The site considered here, on a bacterial molybdopterin synthase sulfur carrier subunit, poses a problem of mixed chemistry. Aromatic and aliphatic side chains lie among charged ones, across helices, loops and a short stretch of strand. A binder had to cover the nonpolar surface without burying polar groups that lacked a partner. The binder was a 119-residue nanobody (VHH), and both chains are numbered sequentially, without an antibody numbering scheme.

Target sequence: MKIKLRFFGQLRDLTKRDEIELEVQNKTTVGDLIWLVGERFPQLREHLKVVSFAVDNEYATKDSELKDGNEVGLLPPISGGSHG

Starting nanobody: QVQLQESGGGLVQAGGSLRLSCAASGITLKNNILAWYRQTPGKQRERIAIIFLSGRITYVDSVKGRFTISRDDAKNTMYLQMNSLIPEDTAVYYCNLVRFTEYGMEEFWGRGTQVTVSS

Backbone model:
Amino acid sequence: MKIKLRFFGQLRDLTKRDEIELEVQNKTTVGDLIWLVGERFPQLREHLKVVSFAVDNEYATKDSELKDGNEVGLLPPISGGSHG
Amino acid sequence: QVQLQESGGGLVQAGGSLRLSCAASGITLKNNILAWYRQTPGKQRERIAIIFLSGRITYVDSVKGRFTISRDDAKNTMYLQMNSLIPEDTAVYYCNLVRFTEYGMEEFWGRGTQVTVSS
Repeated sequence: MKIKLRFFGQLRDLTKRDEIELEVQNKTTVGDLIWLVGERFPQLREHLKVVSFAVDNEYATKDSELKDGNEVGLLPPISGGSHG
Repeated sequence: QVQLQESGGGLVQAGGSLRLSCAASGITLKNNILAWYRQTPGKQRERIAIIFLSGRITYVDSVKGRFTISRDDAKNTMYLQMNSLIPEDTAVYYCNLVRFTEYGMEEFWGRGTQVTVSS
């Protein structure tokens, strides 16, 4: 099945891409996909320790099973100022 | 505190069998990605078997049909059954666990156990 993987924030800079298409086996979970991303893009491994996952614009867990055509987003933590 | 402890390594004659164990404490093996790696002198560490979150298992070609990865969630222990051993299997074997938090993935390693296969 085919998955669209989108990179946000710093991940976009590190991969030099906004998104890629990946072909994965049936029953692949979000966690398995993230592991595969760390293998394909070794430069991301440290950043993958602190990202959130979204499937079709909703937060997902590592156990969420992917379906053909899903859009998976990798959302690094937001760096920002403090509120007092 | 998370600890992975390998056991079951040792000296074995070619053609023999050996079963490695990896006992986990401070973390459960269930719902995590589990793998065995090995490192021979002068070579990079090689991932030889993995259990994905989906339950899918894959092996590198050099061990397919001879090695079997499994786990016992009740004992919180992962295994590597190694059959038909050859001298090229001589290596330090490491267990590996990848845990996902709400915010990413963490990786844990055992200290390794030596397997020596004599001809």

All structures and effects on binding were computed with a model, and none was measured. Every edit was made in the nanobody, and each trial was built on and compared with the current lead, initially the starting design.

## Trial 1

Leu53Tyr/Glu102Ser caused a large decrease in predicted affinity. Leu53, in CDR2, had rested against the target's Gly31, Asp32 and Lys62 and made a backbone hydrogen bond to Asp32, whereas Glu102, in CDR3, had no lasting contact. The variant could not be placed reliably on the target. Its contacts made Leu53 the likelier source of the loss, although this trial did not separate the edits.

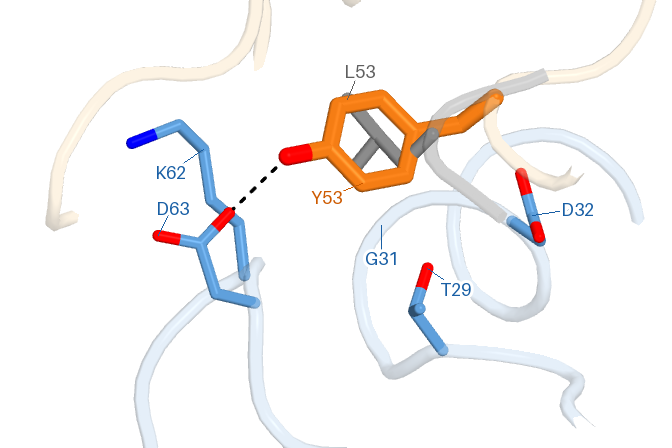
Leu53Tyr beside target Gly31, Asp32 and Lys62, with the old side chain gray, the new one orange and target residues blue. Throughout, dashed lines are the polar contacts of just the one model drawn; the text goes by what most predictions agree on, which may be fewer bonds.

## Trial 2

Ile33Leu/Ile50Val/Tyr103Asp left predicted affinity essentially unchanged and was not adopted. Leu33 in CDR1 and Val50 in CDR2 lay against target Trp35, as the isoleucines had, suggesting that the indole accepted similar aliphatic partners. Asp103 in CDR3 kept the tyrosine's backbone hydrogen bond to target Val51, an interaction that needs no particular side chain. The bond to target Val50 was lost, as was the contact between nanobody Leu53 and target Lys62.

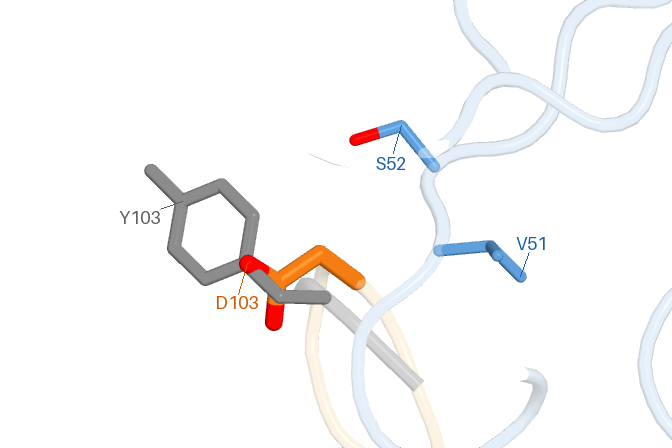
Tyr103Asp with target Val51 and Ser52.

## Trial 3

Ile33His was expected to give a much weaker binder. Ile33 had presented a branched hydrocarbon to target Trp35, and with histidine there the model found no dependable binding arrangement. The flat, polar imidazole probably fitted the space poorly or left its nitrogens without hydrogen-bond partners.

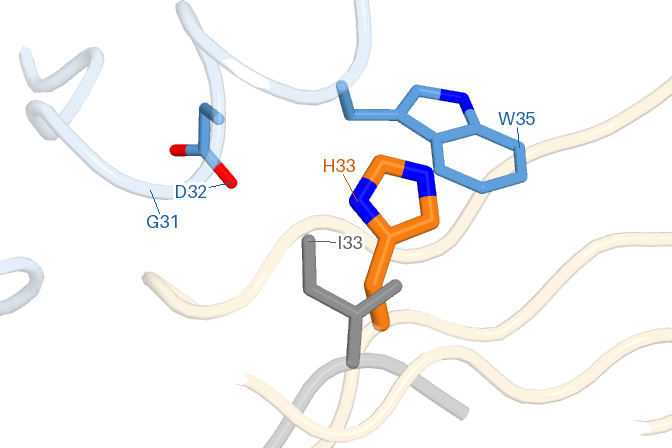
Ile33His with target Gly31, Asp32 and Trp35.

## Trial 4

Leu53Tyr, now tested alone, was expected to reduce affinity sharply. No credible complex replaced the one in which leucine met target Gly31, Asp32 and Lys62. This edit was therefore enough to account for the loss in trial 1. Glycine lets a neighboring side chain come close to the helix backbone, and a long, rigid phenol may have been unable to sit where leucine did.

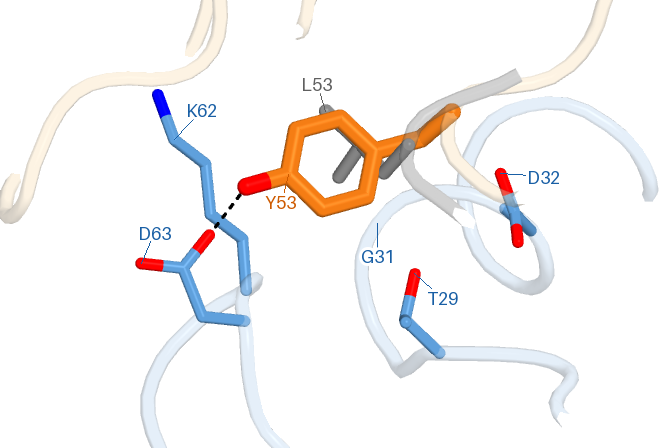
Leu53Tyr with target Thr29, Gly31, Asp32, Lys62 and Asp63.

## Trial 5

With Arg56Lys/Phe100Thr, predicted affinity decreased. Arg56 in CDR2 had lain against and hydrogen-bonded to target Gln25, while Phe100 in CDR3 had covered target Gly31, Ile34 and Lys62. The variant's position on the target was uncertain. Lysine offers fewer hydrogen-bonding options than arginine, and threonine brought a hydroxyl to a largely nonpolar patch, so either edit could have contributed.

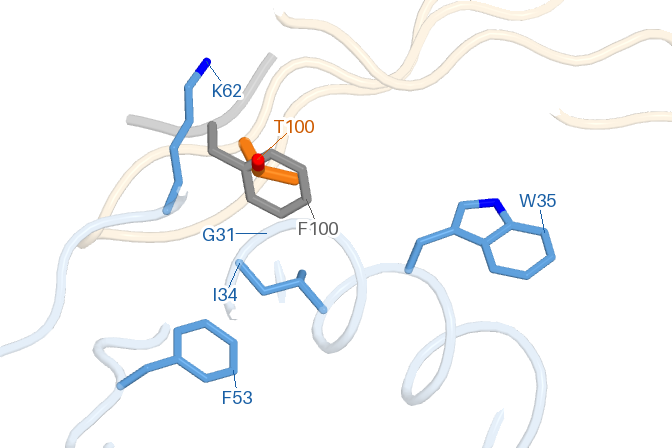
Phe100Thr with target Gly31, Ile34, Trp35, Phe53 and Lys62.

## Trial 6

Ile33Arg/Gly104Trp produced a steep fall in predicted affinity, and the complex could not be modelled with confidence. A long, charged side chain had replaced the isoleucine next to target Trp35. Gly104 in CDR3 had only grazed target Leu48 through Val51 and Phe53, but an indole so near that stretch may have pushed the loop away. The two effects could not be distinguished.

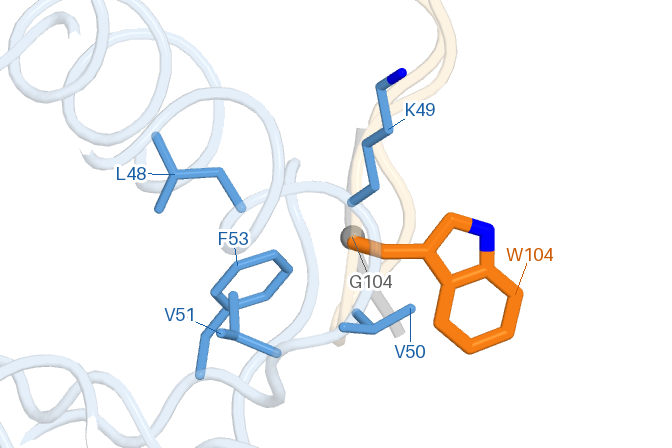
Gly104Trp, laid onto the earlier design's pose, with target Leu48, Lys49, Val50, Val51 and Phe53.

## Trial 7

The Ile33His/Ile50Met variant was expected to be a far weaker binder. Both isoleucines had contacted target Trp35, and no well-defined interface emerged without them. Because Ile33His had already caused a large predicted loss alone, the trial said little about the longer, more flexible methionine at position 50.

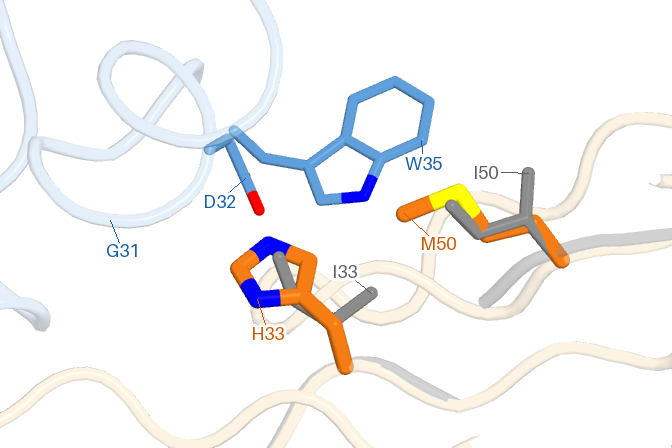
Ile33His/Ile50Met, laid onto the earlier design's pose, with target Gly31, Asp32 and Trp35.

## Trial 8

Phe52Asp/Ser54Ile was expected to reduce affinity greatly. In CDR2, Phe52 had leaned on target Asp32 and Trp35, and Ser54 had hydrogen-bonded to Asp32 through both backbone and side chain. The variant had no trustworthy placement. The edits reversed the local chemistry, putting a carboxylate near the target's aspartate and a hydrocarbon where a hydroxyl had served it, and either change was plausibly costly.

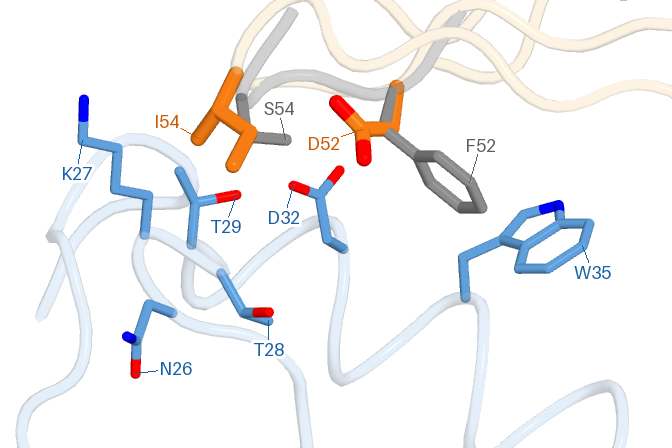
Phe52Asp/Ser54Ile, laid onto the earlier design's pose, with target Thr29, Asp32, Trp35 and nearby loop residues.

## Trial 9

Predicted affinity dropped substantially with Ile50Tyr/Glu102Asn, and the binding geometry became unclear. Ile50 had touched target Trp35, while Glu102 had no persistent partner. Since valine had been tolerated at position 50 in trial 2, crowding of the indole by tyrosine was a reasonable explanation, though that edit was not isolated.

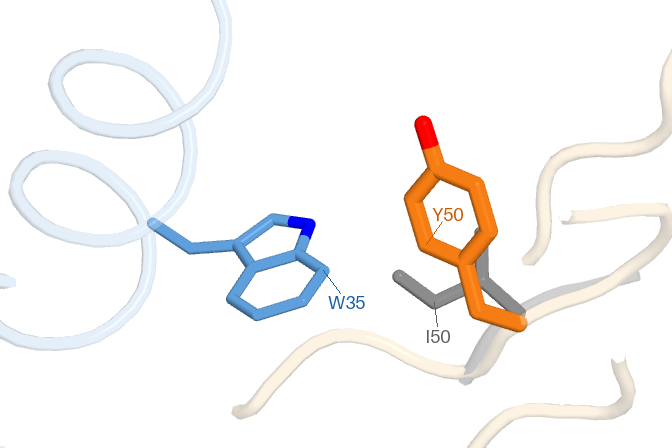
Ile50Tyr with target Trp35.

## Trial 10

Phe100Tyr/Tyr103Asn was expected to yield a weaker binder, for which the model settled on no clear arrangement. Tyr103 had bonded to target Val50 and Val51 through its backbone, which asparagine could in principle also do. At position 100, the added hydroxyl may have lacked room or a partner among target Gly31, Ile34 and Lys62. Neither edit was tested alone.

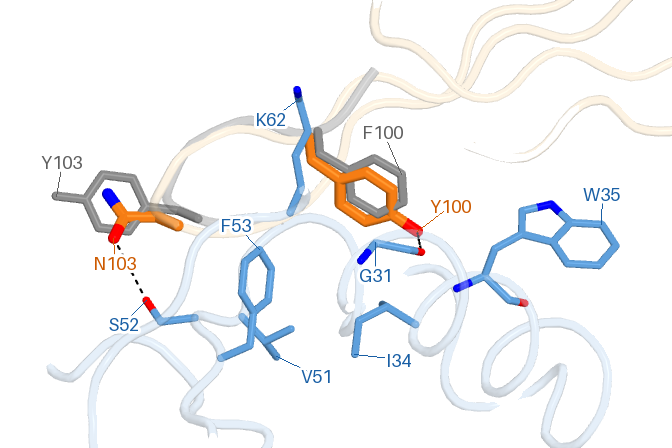
Phe100Tyr/Tyr103Asn with target Gly31, Ile34, Val51, Ser52 and Lys62 among the residues drawn.

## Trial 11

Asn31Gly/Thr58Val/Glu102Pro increased predicted affinity and became the current lead. In CDR1, Asn31 had only brushed target Lys62, whereas the new glycine made a backbone hydrogen bond to it, perhaps because it allowed a closer approach. Pro102 came into faint contact with target Val51 and Ser52 and may have stiffened CDR3. Position 58 in CDR2 had no regular contact as threonine or valine. The gain could be assigned only to the edits as a group.

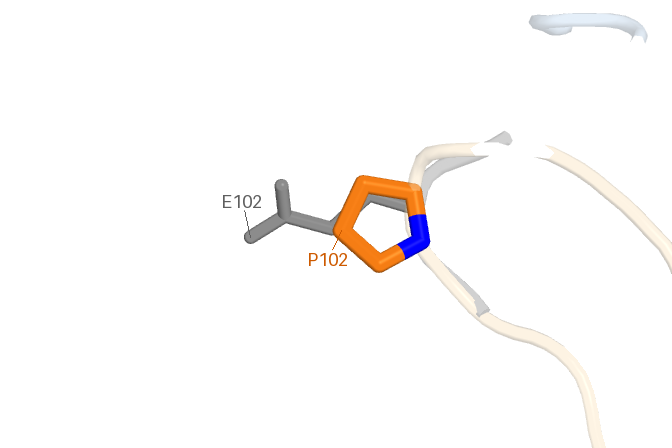
Glu102Pro, with no target residue near enough to be drawn.

## Trial 12

Val98Leu led to a large decrease in predicted affinity. Val98 in CDR3 had sat against target Trp35, and the leucine variant could not be positioned convincingly. As both residues are aliphatic, size or shape was the probable cause: the longer side chain may have intruded on the space occupied by the indole.

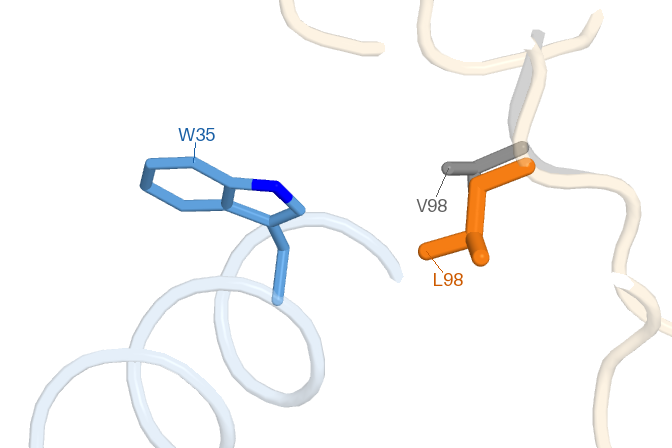
Val98Leu with target Trp35.

## Trial 13

Arg56Gln/Val98Ala was expected to enhance affinity, and both edits were carried forward. In the current lead, Arg56 had touched target Gln25 without hydrogen-bonding to it. Gln56 did both, as suits a pair of amides that can each donate and accept. Ala98 made only marginal contact with target Trp35, but nanobody Met105 now reached the indole, possibly using the room released. Nanobody Leu53 lost a contact with target Thr29. The share of each edit remained unknown.

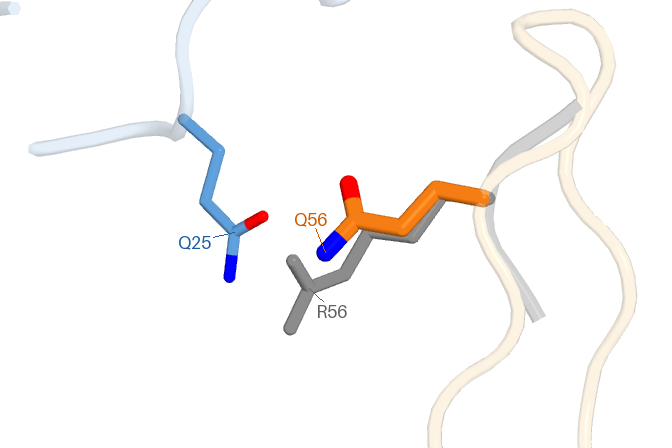
Arg56Gln with target Gln25.

## Trial 14

The Ser54Ala/Tyr103Thr/Met105Asp variant was expected to bind much more weakly, and its interface was left unresolved. Alanine removed the hydroxyl that had bonded to target Asp32. Tyr103 had bonded through its backbone to target Val51. Met105 in CDR3 had lain across target Ile34 and Trp35 while pairing its backbone with that of Leu48. A carboxylate on that nonpolar surface was probably unfavorable, but the other edits may have added to the loss.

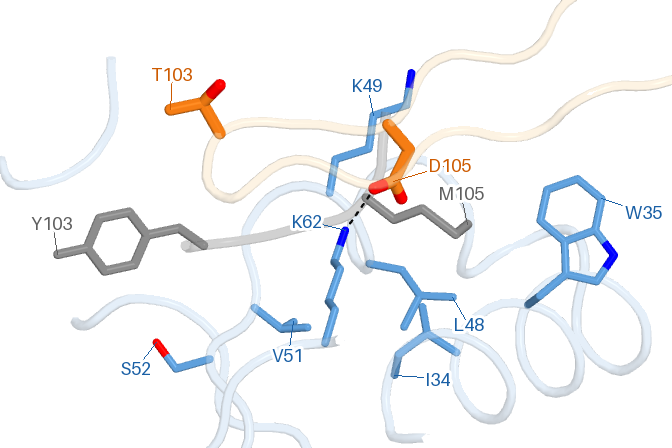
Met105Asp/Tyr103Thr with target Ile34, Trp35, Leu48 and Val51 among the residues drawn.

## Trial 15

Phe52Leu/Ala98Val/Phe100Tyr sharply lowered predicted affinity, leaving no reliable model of the complex. Leucine replaced the ring that had spanned target Asp32, Trp35 and Leu36. Valine restored bulk beside Trp35, although earlier leads had accommodated it. Tyrosine again added a hydroxyl near target Gly31, Ile34 and Lys62. Its recurrence from trial 10 cast suspicion on it without establishing it as the cause.

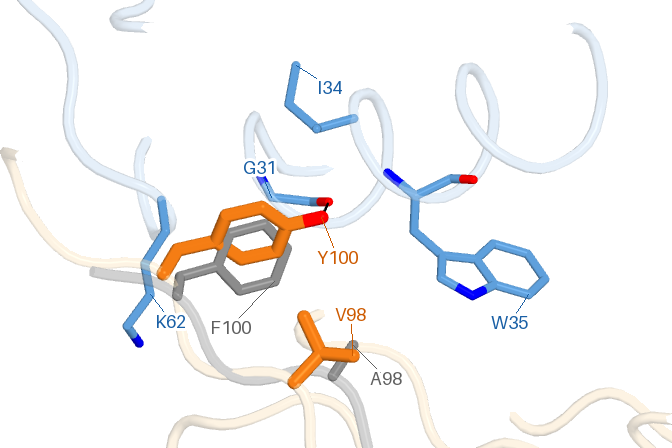
Phe100Tyr/Ala98Val with target Gly31, Ile34, Trp35 and Lys62.

## Trial 16

Leu53Asn was expected to make the nanobody a far weaker binder, and its placement became doubtful. Asparagine is close to leucine in size and branching, but its polar amide could hardly reproduce the hydrocarbon contact with target Gly31, Asp32 and Lys62. Together with the tyrosine result, this suggested that the position needed a nonpolar side chain of moderate size, despite its charged neighbors.

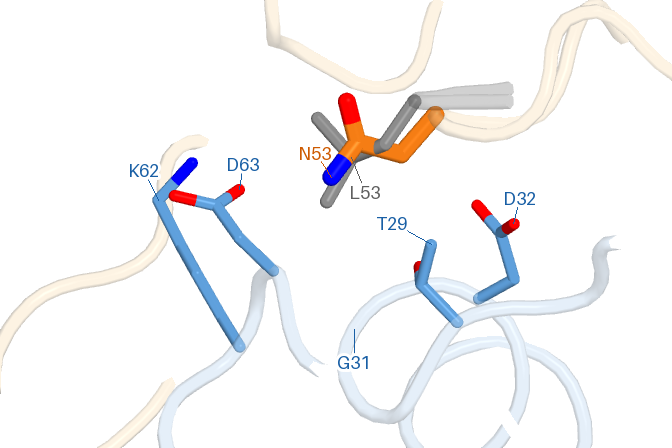
Leu53Asn with target Thr29, Gly31, Asp32, Lys62 and Asp63.

## Trial 17

With Phe100Val, predicted affinity increased, and the variant became the current lead. Valine kept the contacts with target Gly31 and Lys62 and exchanged Ile34 for Phe53. Further along CDR3, Pro102 gained a backbone hydrogen bond to target Ser52, and Gly104 took over from Tyr103 in pairing with the backbone of target Val51. The smaller side chain apparently let the loop settle differently along the target's strand. Threonine, similar in shape, had accompanied a predicted loss in trial 5, which hinted that nonpolar character also mattered, although that variant had another edit and a different parent.

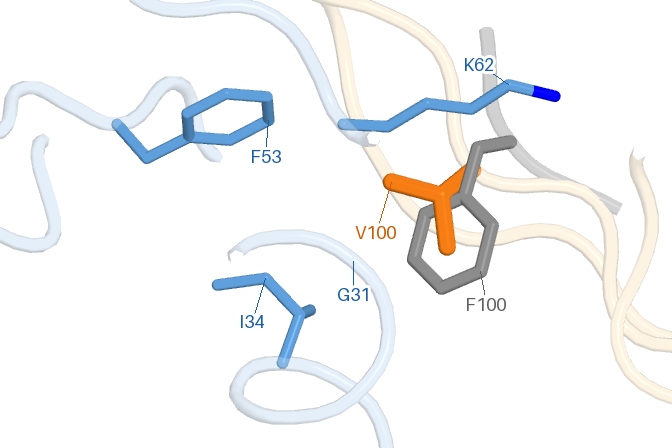
Phe100Val with target Gly31, Ile34, Phe53 and Lys62.

## Trial 18

Leu53Gly/Pro102Val was expected to reduce affinity severely, and no stable placement was found. Glycine removed the side chain that had met target Gly31, Asp32 and Lys62. Valine lacked the ring constraint that may have oriented the backbone of Pro102 toward target Ser52. The result agreed with the earlier sensitivity of position 53, but the edits were not separated.

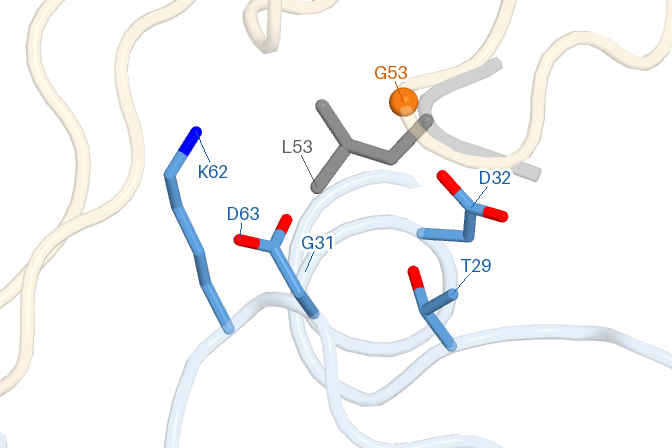
Leu53Gly with target Thr29, Gly31, Asp32, Lys62 and Asp63.

## Trial 19

Ile33Val/Phe52Leu/Leu53Tyr gave a large decrease in predicted affinity and an ill-defined complex. The first two edits shrank side chains that had contacted target Trp35, with Phe52 also covering Asp32 and Leu36. Leu53Tyr, beside target Gly31, Asp32 and Lys62, had been sufficient for a loss of this size in trial 4, so little could be inferred about its companions.

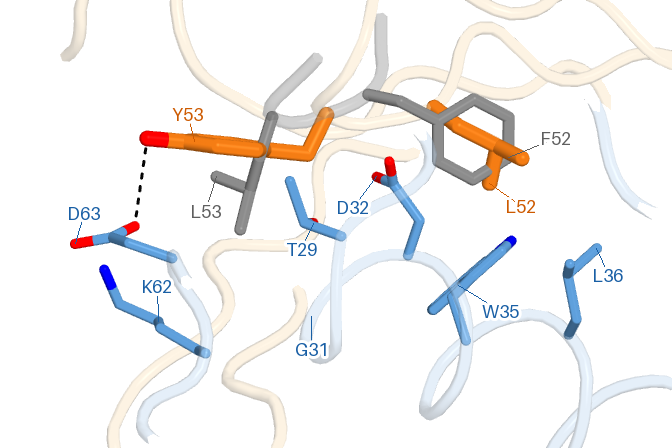
Leu53Tyr/Phe52Leu with target Gly31, Asp32, Trp35, Leu36 and Lys62 among the residues drawn.

## Final design and preferences of the site

The best design was the lead from trial 17, which carried Asn31Gly/Arg56Gln/Thr58Val/Val98Ala/Phe100Val/Glu102Pro. It was expected to be a much stronger binder than the starting nanobody, and its interface was modelled with confidence.

Final nanobody: QVQLQESGGGLVQAGGSLRLSCAASGITLKGNILAWYRQTPGKQRERIAIIFLSGQIVYVDSVKGRFTISRDDAKNTMYLQMNSLIPEDTAVYYCNLARVTPYGMEEFWGRGTQVTVSS

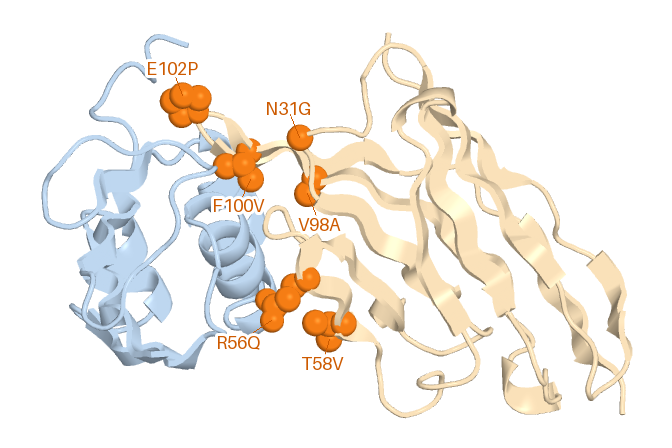
The final complex, with the target pale blue, the nanobody pale orange and side chains that differ from the start as orange spheres.

The predictions favored a close, largely nonpolar enclosure of target Trp35, formed by nanobody Ile33, Ile50, Phe52 and Met105 together with framework Arg47. Leucine at 33 and valine at 50 were tolerated in combination, and the small Ala98 belonged to an improved variant. Near target Gly31 and Lys62, the model preferred leucine at nanobody position 53 and valine over phenylalanine at 100.

Many of the polar contacts used the nanobody's backbone: Gly31 with target Lys62, Leu53 and Ser54 with Asp32, Pro102 with Ser52, Gly104 with Val51, and Met105 with Leu48. At the margins, nanobody Gln56 bonded to target Gln25, while Arg47 and Glu107 formed salt bridges with target Glu39 and Arg45, respectively, whose contributions were not tested.

The clearest edits to avoid, each predicted to be very costly alone, were histidine at nanobody position 33, tyrosine or asparagine at 53, and leucine at 98. Combined edits also argued, less firmly, against charge at 33, 52 and 105, large rings at 50 and 104, a hydroxyl at 100 and loss of the serine at 54. Overall, the predictions favored snugly fitting nonpolar side chains on the target's helix, with loops able to come close enough for backbone hydrogen bonds.